# Interface edits in a nanobody designed against arsenate reductase

The target is a glutaredoxin-type arsenate reductase from Bacteroidota. The site is formed mainly by loops and helices, with a cluster of basic side chains beside a more hydrophobic patch.

Target sequence: MKPIIYHNPRCTKSREALAWLEANGHEPVIVKYLDEALTYEVLDALLQTMDMDPRALIRINEADWKSHFADAELGDEELIYAMIEYPKLMQRPIVSWKNKAAVGRPLEAIKDLF

Starting nanobody (VHH): EVQLVESGGGVVQPGGSLRLSCAASGSISNINIMAWYRQAPGKQRELVALIWSSGFTKSADSVKGRFTISRVNAKDTVYLQMNSLRPEDTALYYCYMEDEYNDIVDDYWGQGTLVTVSS

Folding the sequences together gives this model.
Amino acid sequence: MKPIIYHNPRCTKSREALAWLEANGHEPVIVKYLDEALTYEVLDALLQTMDMDPRALIRINEADWKSHFADAELGDEELIYAMIEYPKLMQRPIVSWKNKAAVGRPLEAIKDLF
Amino acid sequence: EVQLVESGGGVVQPGGSLRLSCAASGSISNINIMAWYRQAPGKQRELVALIWSSGFTKSADSVKGRFTISRVNAKDTVYLQMNSLRPEDTALYYCYMEDEYNDIVDDYWGQGTLVTVSS
């Protein structure tokens, strides 16, 4: 069984998390969610595993958030679909391992999964 | 470039309260994460609490229920309300901010403000 990293290769913090995993003997499955959008089911499961409201995972300073959603009253389901439609809204990286997951900000959250 | 200015440290009796503040100035792009770390003598720096621009917060188990982190985005300012202080909270407290521009993240650290809890 391998950890999964939901990865943006341009992102400094996402690269730090991947580097840590590899340096510590892990061979993670790399999911480039900007290239191929997550399904609702995958993102919903990650949020439940992290015990995190969808709104908390949104990068509210992104242009897509400000342009499309900032003044809307959206429920959890709509927020999950928003991140699927506009993947840049999703905070990254996310690492999952067995029955745990965390956003790698700070990196210690990733270390704590192991 | 960004500079962080901390304030609010001092000497306080056990059970007392302090409020730390930290403001960012300079060429700020987009501060996503603000946090407080602390380092006691002879120990490694540890995360005390963090807050994301979304409002998500996380605190160390040792301070849960006693410390509250908050932020004012319009002022690029983070606060740490510290209640029910204990001698083991004595440390140098560092402000941390994560400024992000086009997926590039710059980490900024304050110089630290000393909190001493002693009778």

All structures and binding effects are a model's predictions, presumably reasonable but unmeasured. Numbering is sequential along each chain and follows no antibody scheme. Each candidate is made by editing the template, the best binder so far.

## CDR2 and neighboring loops

Modeling suggests that, upon N30->F + W52->V + I104->E, the binder loses much of its affinity. No reliable pose emerges. In the template, W52 rests against target M52, A56, Q91 and V103, a spread that valine probably cannot cover. Phenylalanine also lacks the hydrogen-bonding amide of binder N30, which meets target N61, so no single edit can be blamed.

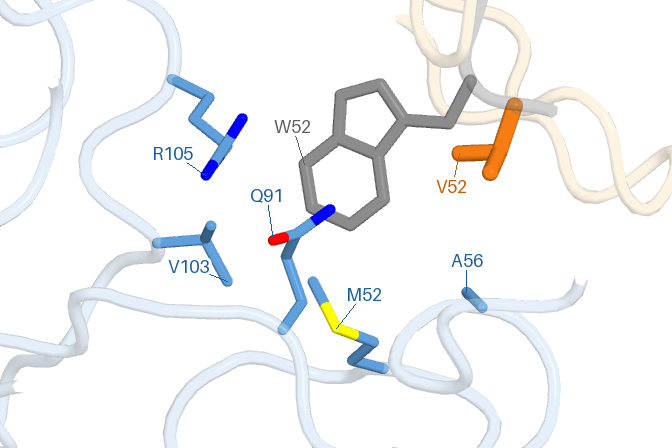
Binder edit W52->V, with the old side chain gray, the new one orange and target M52, A56, Q91, V103 and R105 blue. Throughout, dashed lines are the polar contacts of just the one model drawn; only those that persist from model to model count as bonds in the text.

Following F56->G, the binder is expected to bind less tightly. The ring lies against target M52 and A56, whereas glycine only grazes A56, and binder L50, S54 and E98 also lose packing. Covering this hydrophobic patch appears useful.

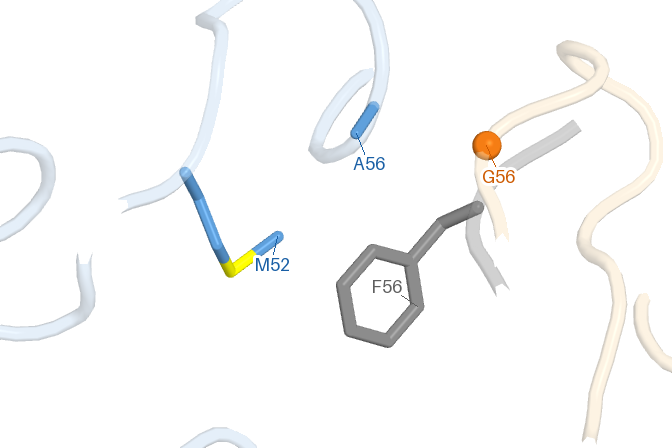
F56->G beside target M52 and A56.

The predicted effect of E98->K on binding is strongly negative. Binder E98 lies against target K13 and forms a salt bridge with target R105. Lysine would put positive charge between them, which may explain why the candidate cannot be placed with confidence.

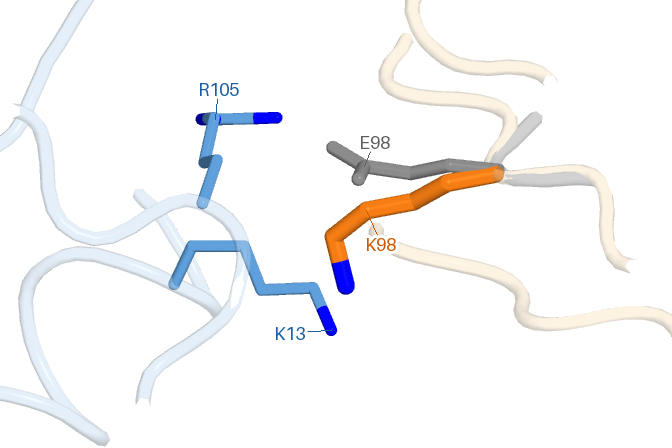
E98->K laid onto the template's pose, with target K13 and R105.

Modeling suggests that K58->Y raises affinity, and this candidate becomes the template. Lysine has no stable partner, while tyrosine lies across target P106, E108 and A109 and hydrogen-bonds to target D112. A ring tipped with a hydroxyl seems suited to this partly nonpolar, partly acidic surface. Binder W52 also gains a hydrogen bond to the backbone of target R105, although some packing is lost elsewhere.

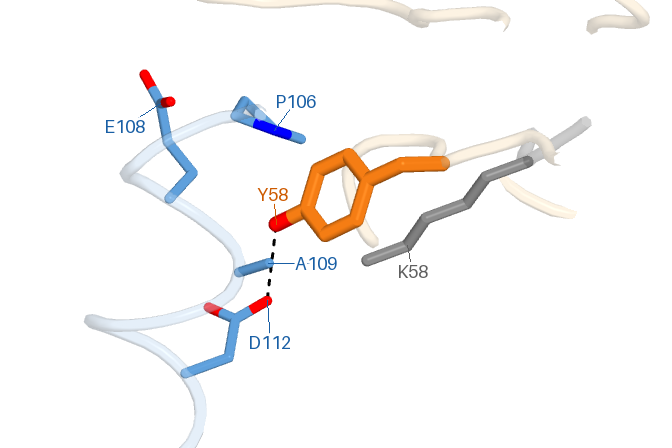
K58->Y with target P106, E108, A109 and D112.

## CDR3 and the basic cluster

Following I33->V + E100->Y, the binder is predicted to bind far less tightly. Salt bridges from binder E100 to target R92 and R105 give way to tyrosine packing against target R59 and N61, and the shorter V33 hardly reaches target R105. New hydrogen bonds elsewhere do not compensate. The lost charge is a plausible cause, though the edits are not separated here.

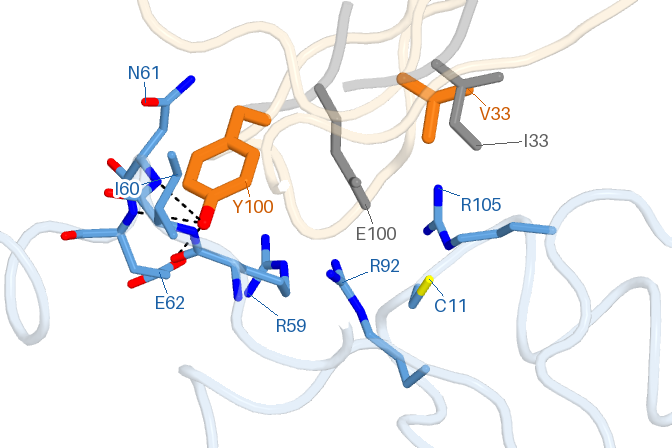
I33->V + E100->Y near target R59, N61, R92 and R105.

The computed effect of D103->L is strongly negative. Aspartate hydrogen-bonds to target N8, lies against R10 and C11, and pairs with R92. Leucine keeps only the contact with target R10, suggesting that nonpolar bulk cannot replace a carboxylate in this polar niche.

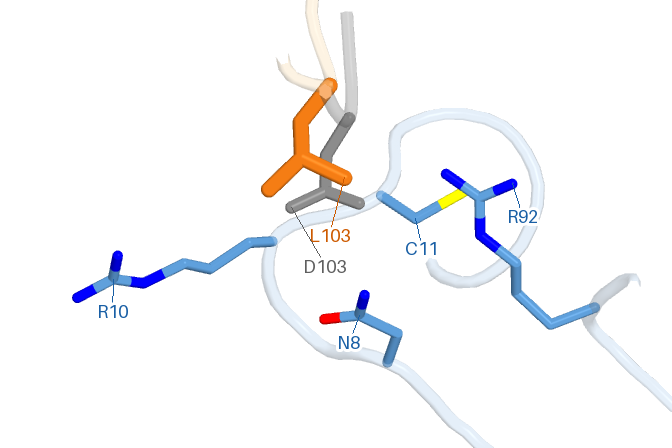
D103->L among target N8, R10, C11 and R92.

Modeling indicates a large loss of affinity upon Y96->S + E98->D + E100->K, with no dependable pose. Template Y96 only brushes target K13, but E98 pairs with target K13 and R105, and E100 with target R92 and R105. Shortening one acid and reversing the other's charge probably disrupts this network.

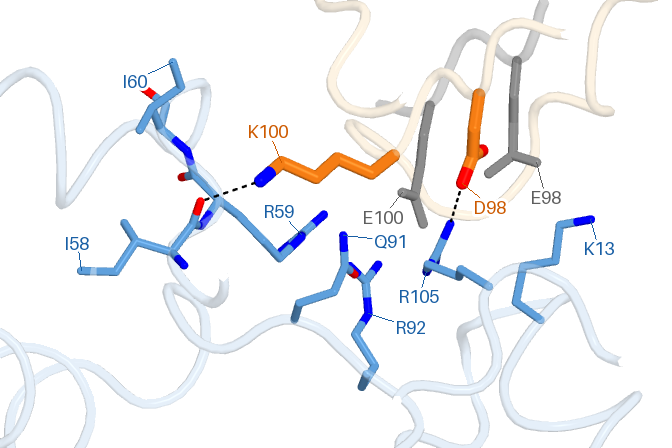
E98->D + E100->K near target K13, R59, R92 and R105.

Following L50->K + Y58->L + E100->T, binding is expected to be much weaker. The pose is uncertain, and any of the edits could contribute. Lysine replaces a leucine lying against target R105 and P106, leucine cannot make tyrosine's hydrogen bond to target D112, and threonine offers the target arginines no charge.

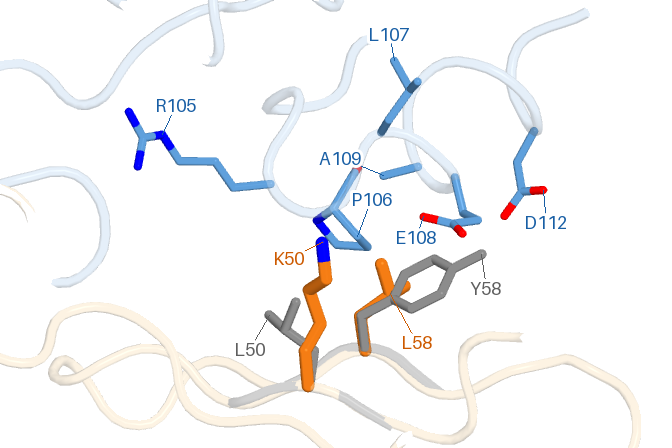
L50->K + Y58->L laid onto the template's pose, near target R105, P106, E108, A109 and D112.

The predicted effect of E100->Q is strongly negative. Glutamine rests against target R59, and the salt bridges to target R92 and R105 disappear. Because the side chain barely changes size, this single edit points to negative charge as the property needed here.

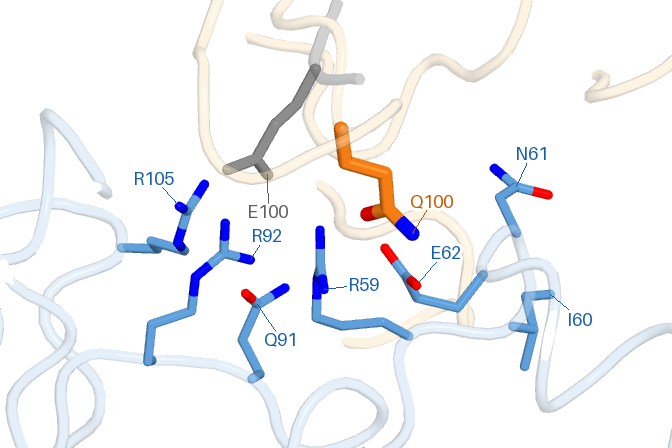
E100->Q near target R59, R92 and R105.

Modeling suggests that affinity falls sharply upon S54->A + Y58->F + D103->N. Alanine loses the hydrogen bond to the backbone of target A56, and phenylalanine retains only target P106. Asparagine reduces the salt bridge with target R92 to a hydrogen bond and loses target N8 and C11. Each edit roughly preserves shape while removing a hydroxyl or a charge, but their separate costs are unknown.

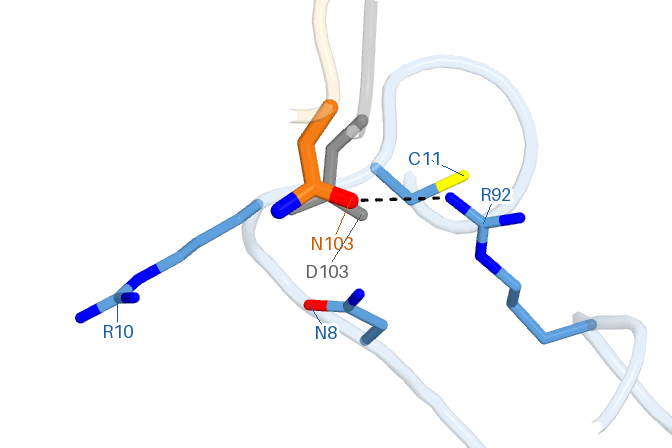
D103->N among target N8, R10, C11 and R92.

Following S54->T + Y58->A + V105->E, the binder is predicted to bind far less tightly. Threonine preserves serine's contacts, and binder E105 adds salt bridges to target R92 and R105. Alanine, however, loses all of the tyrosine's contacts, and binder L47, L50 and W52 lose packing too. These losses may outweigh the new bridges, or another acid may crowd an already acidic loop.

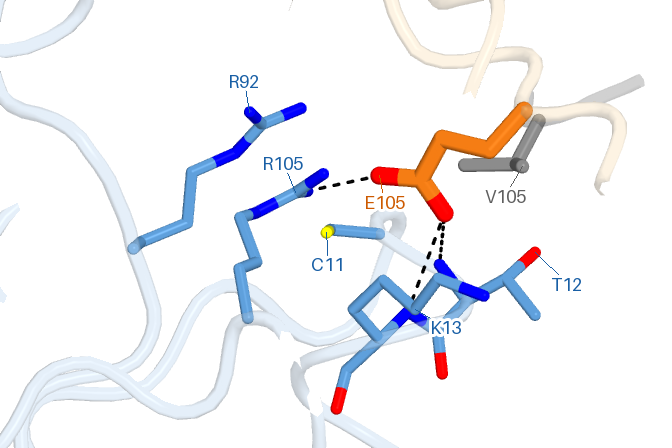
V105->E with target C11, T12, K13, R92 and R105.

## CDR1 and the surrounding contacts

The predicted effect of N32->D is positive, and the edit enters the template. Asparagine skims target Q91 and R105, and aspartate only skims target N61, so direct contacts do not explain the gain. Added negative charge may suit the basic site. Elsewhere, binder E100 gains a salt bridge to target R59, and binder D103 a backbone hydrogen bond to target T12.

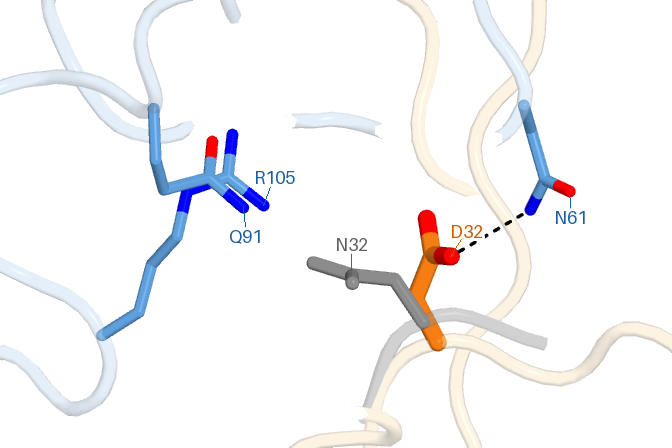
N32->D near target N61, Q91 and R105.

Modeling suggests that the binder gains affinity upon I33->V + D106->Y, and both edits are carried forward. Valine largely withdraws from target R105, and neither residue at binder position 106 makes a lasting contact. Binder D32 gains a hydrogen bond to target Q91, while D103 loses its recent one to target T12. The contacts offer no clear explanation.

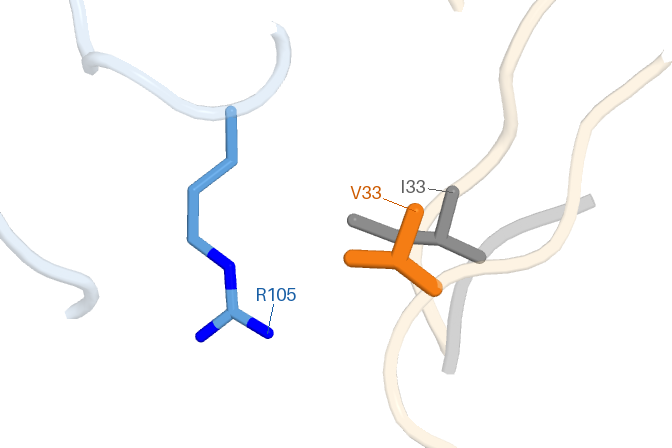
I33->V beside target R105.

Following N30->H + D32->N + V105->Q, the binder is expected to bind about as tightly as the template, which is retained. Histidine keeps the contact with target N61. Binder N32 still hydrogen-bonds to target Q91 but lacks the salt bridge that D32 now makes to target R105, and glutamine loosens valine's hold on target T12 and K13. Binder E98 and E100 also lose charge pairings, and it is unclear why these losses cost so little.

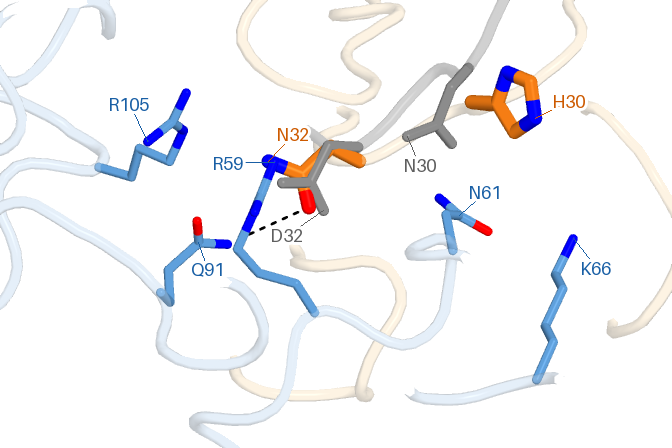
N30->H + D32->N near target N61, Q91 and R105.

## The CDR2 tip and its neighbors

The computed effect of W52->I on binding is strongly negative, and no convincing pose is found. Tryptophan spans target M52, A56, Q91 and V103 and hydrogen-bonds to the backbone of target R105. Isoleucine has neither the broad ring nor its NH, so hydrophobicity alone appears insufficient.

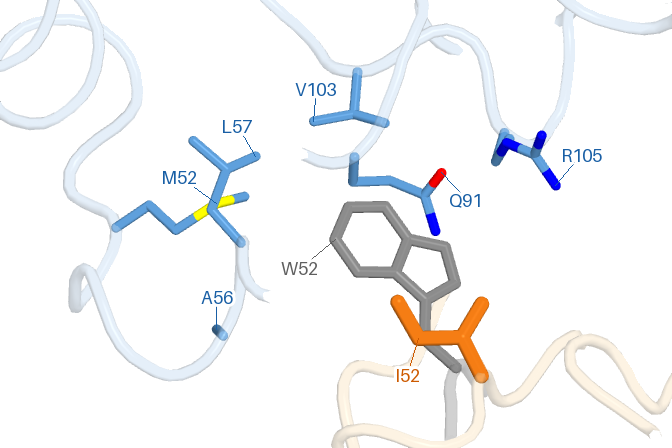
W52->I among target M52, A56, L57, Q91, V103 and R105.

Modeling suggests a large drop in affinity upon N30->R + W52->D + S54->D. The binder shifts, with D52 pairing with target R105 and D54 with target R59 and R92. Meanwhile the tryptophan's packing is gone, binder R30 leaves target N61, and binder Y58 loses target A109 and D112. The new salt bridges apparently cannot make up for the original fit.

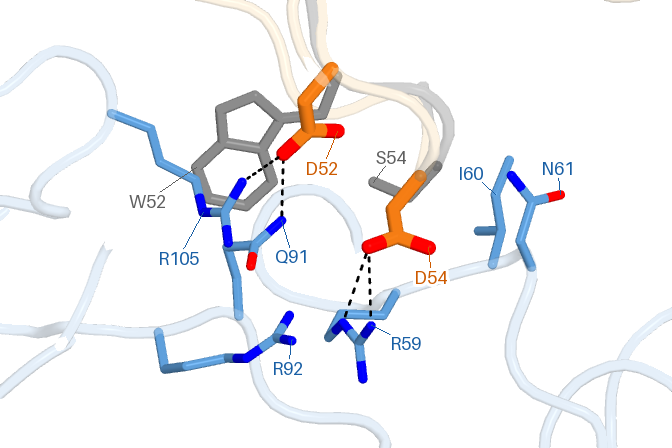
W52->D + S54->D near target R59, Q91, R92 and R105, with the old binder laid onto the new pose.

Following V33->A + S53->A + D107->G, the binder is predicted to bind more tightly, and all three edits are kept. Binder A53 meets target I60 as serine does, and a methyl group may suit that nonpolar neighbor better. Binder A33 and G107 have no stable partners, and the salt bridge from binder D107 to target K13 is lost. The contacts do not account for the gain, and no edit can be credited alone.

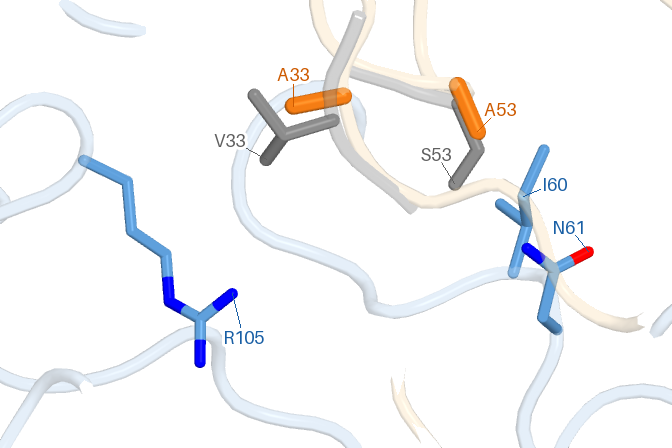
V33->A + S53->A near target I60, N61 and R105.

## The whole interface

This last candidate is the best overall and is predicted to bind far better than the starting nanobody. It carries N32->D + I33->A + S53->A + K58->Y + D106->Y + D107->G.

Final sequence: EVQLVESGGGVVQPGGSLRLSCAASGSISNIDAMAWYRQAPGKQRELVALIWASGFTYSADSVKGRFTISRVNAKDTVYLQMNSLRPEDTALYYCYMEDEYNDIVYGYWGQGTLVTVSS

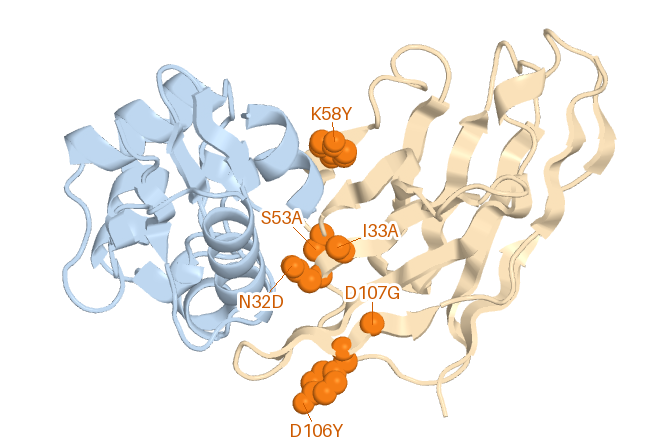
The final complex, with the target pale blue, the binder pale orange and side chains that differ from the start as orange spheres.

The predictions favor an aromatic CDR2 beside an acidic CDR3. Binder W52 and F56 cover the patch around target M52 and A56, and binder Y58 extends the interface across target P106 to D112. Tryptophan and tyrosine both combine ring packing with a hydrogen bond. Acids at binder positions 98, 100 and 103 meet target R10, K13, R59, R92 and R105. At the margins, aspartate is favored at binder position 32, and small residues are accommodated at 33, 53 and 107, although these appear only in combined edits.

The predictions disfavor shrinking the CDR2 aromatics and neutralizing or reversing those central acids. Extra salt bridges do not rescue the candidates that give up binder W52 or Y58, so charge matching appears to work best with the aromatic contacts intact.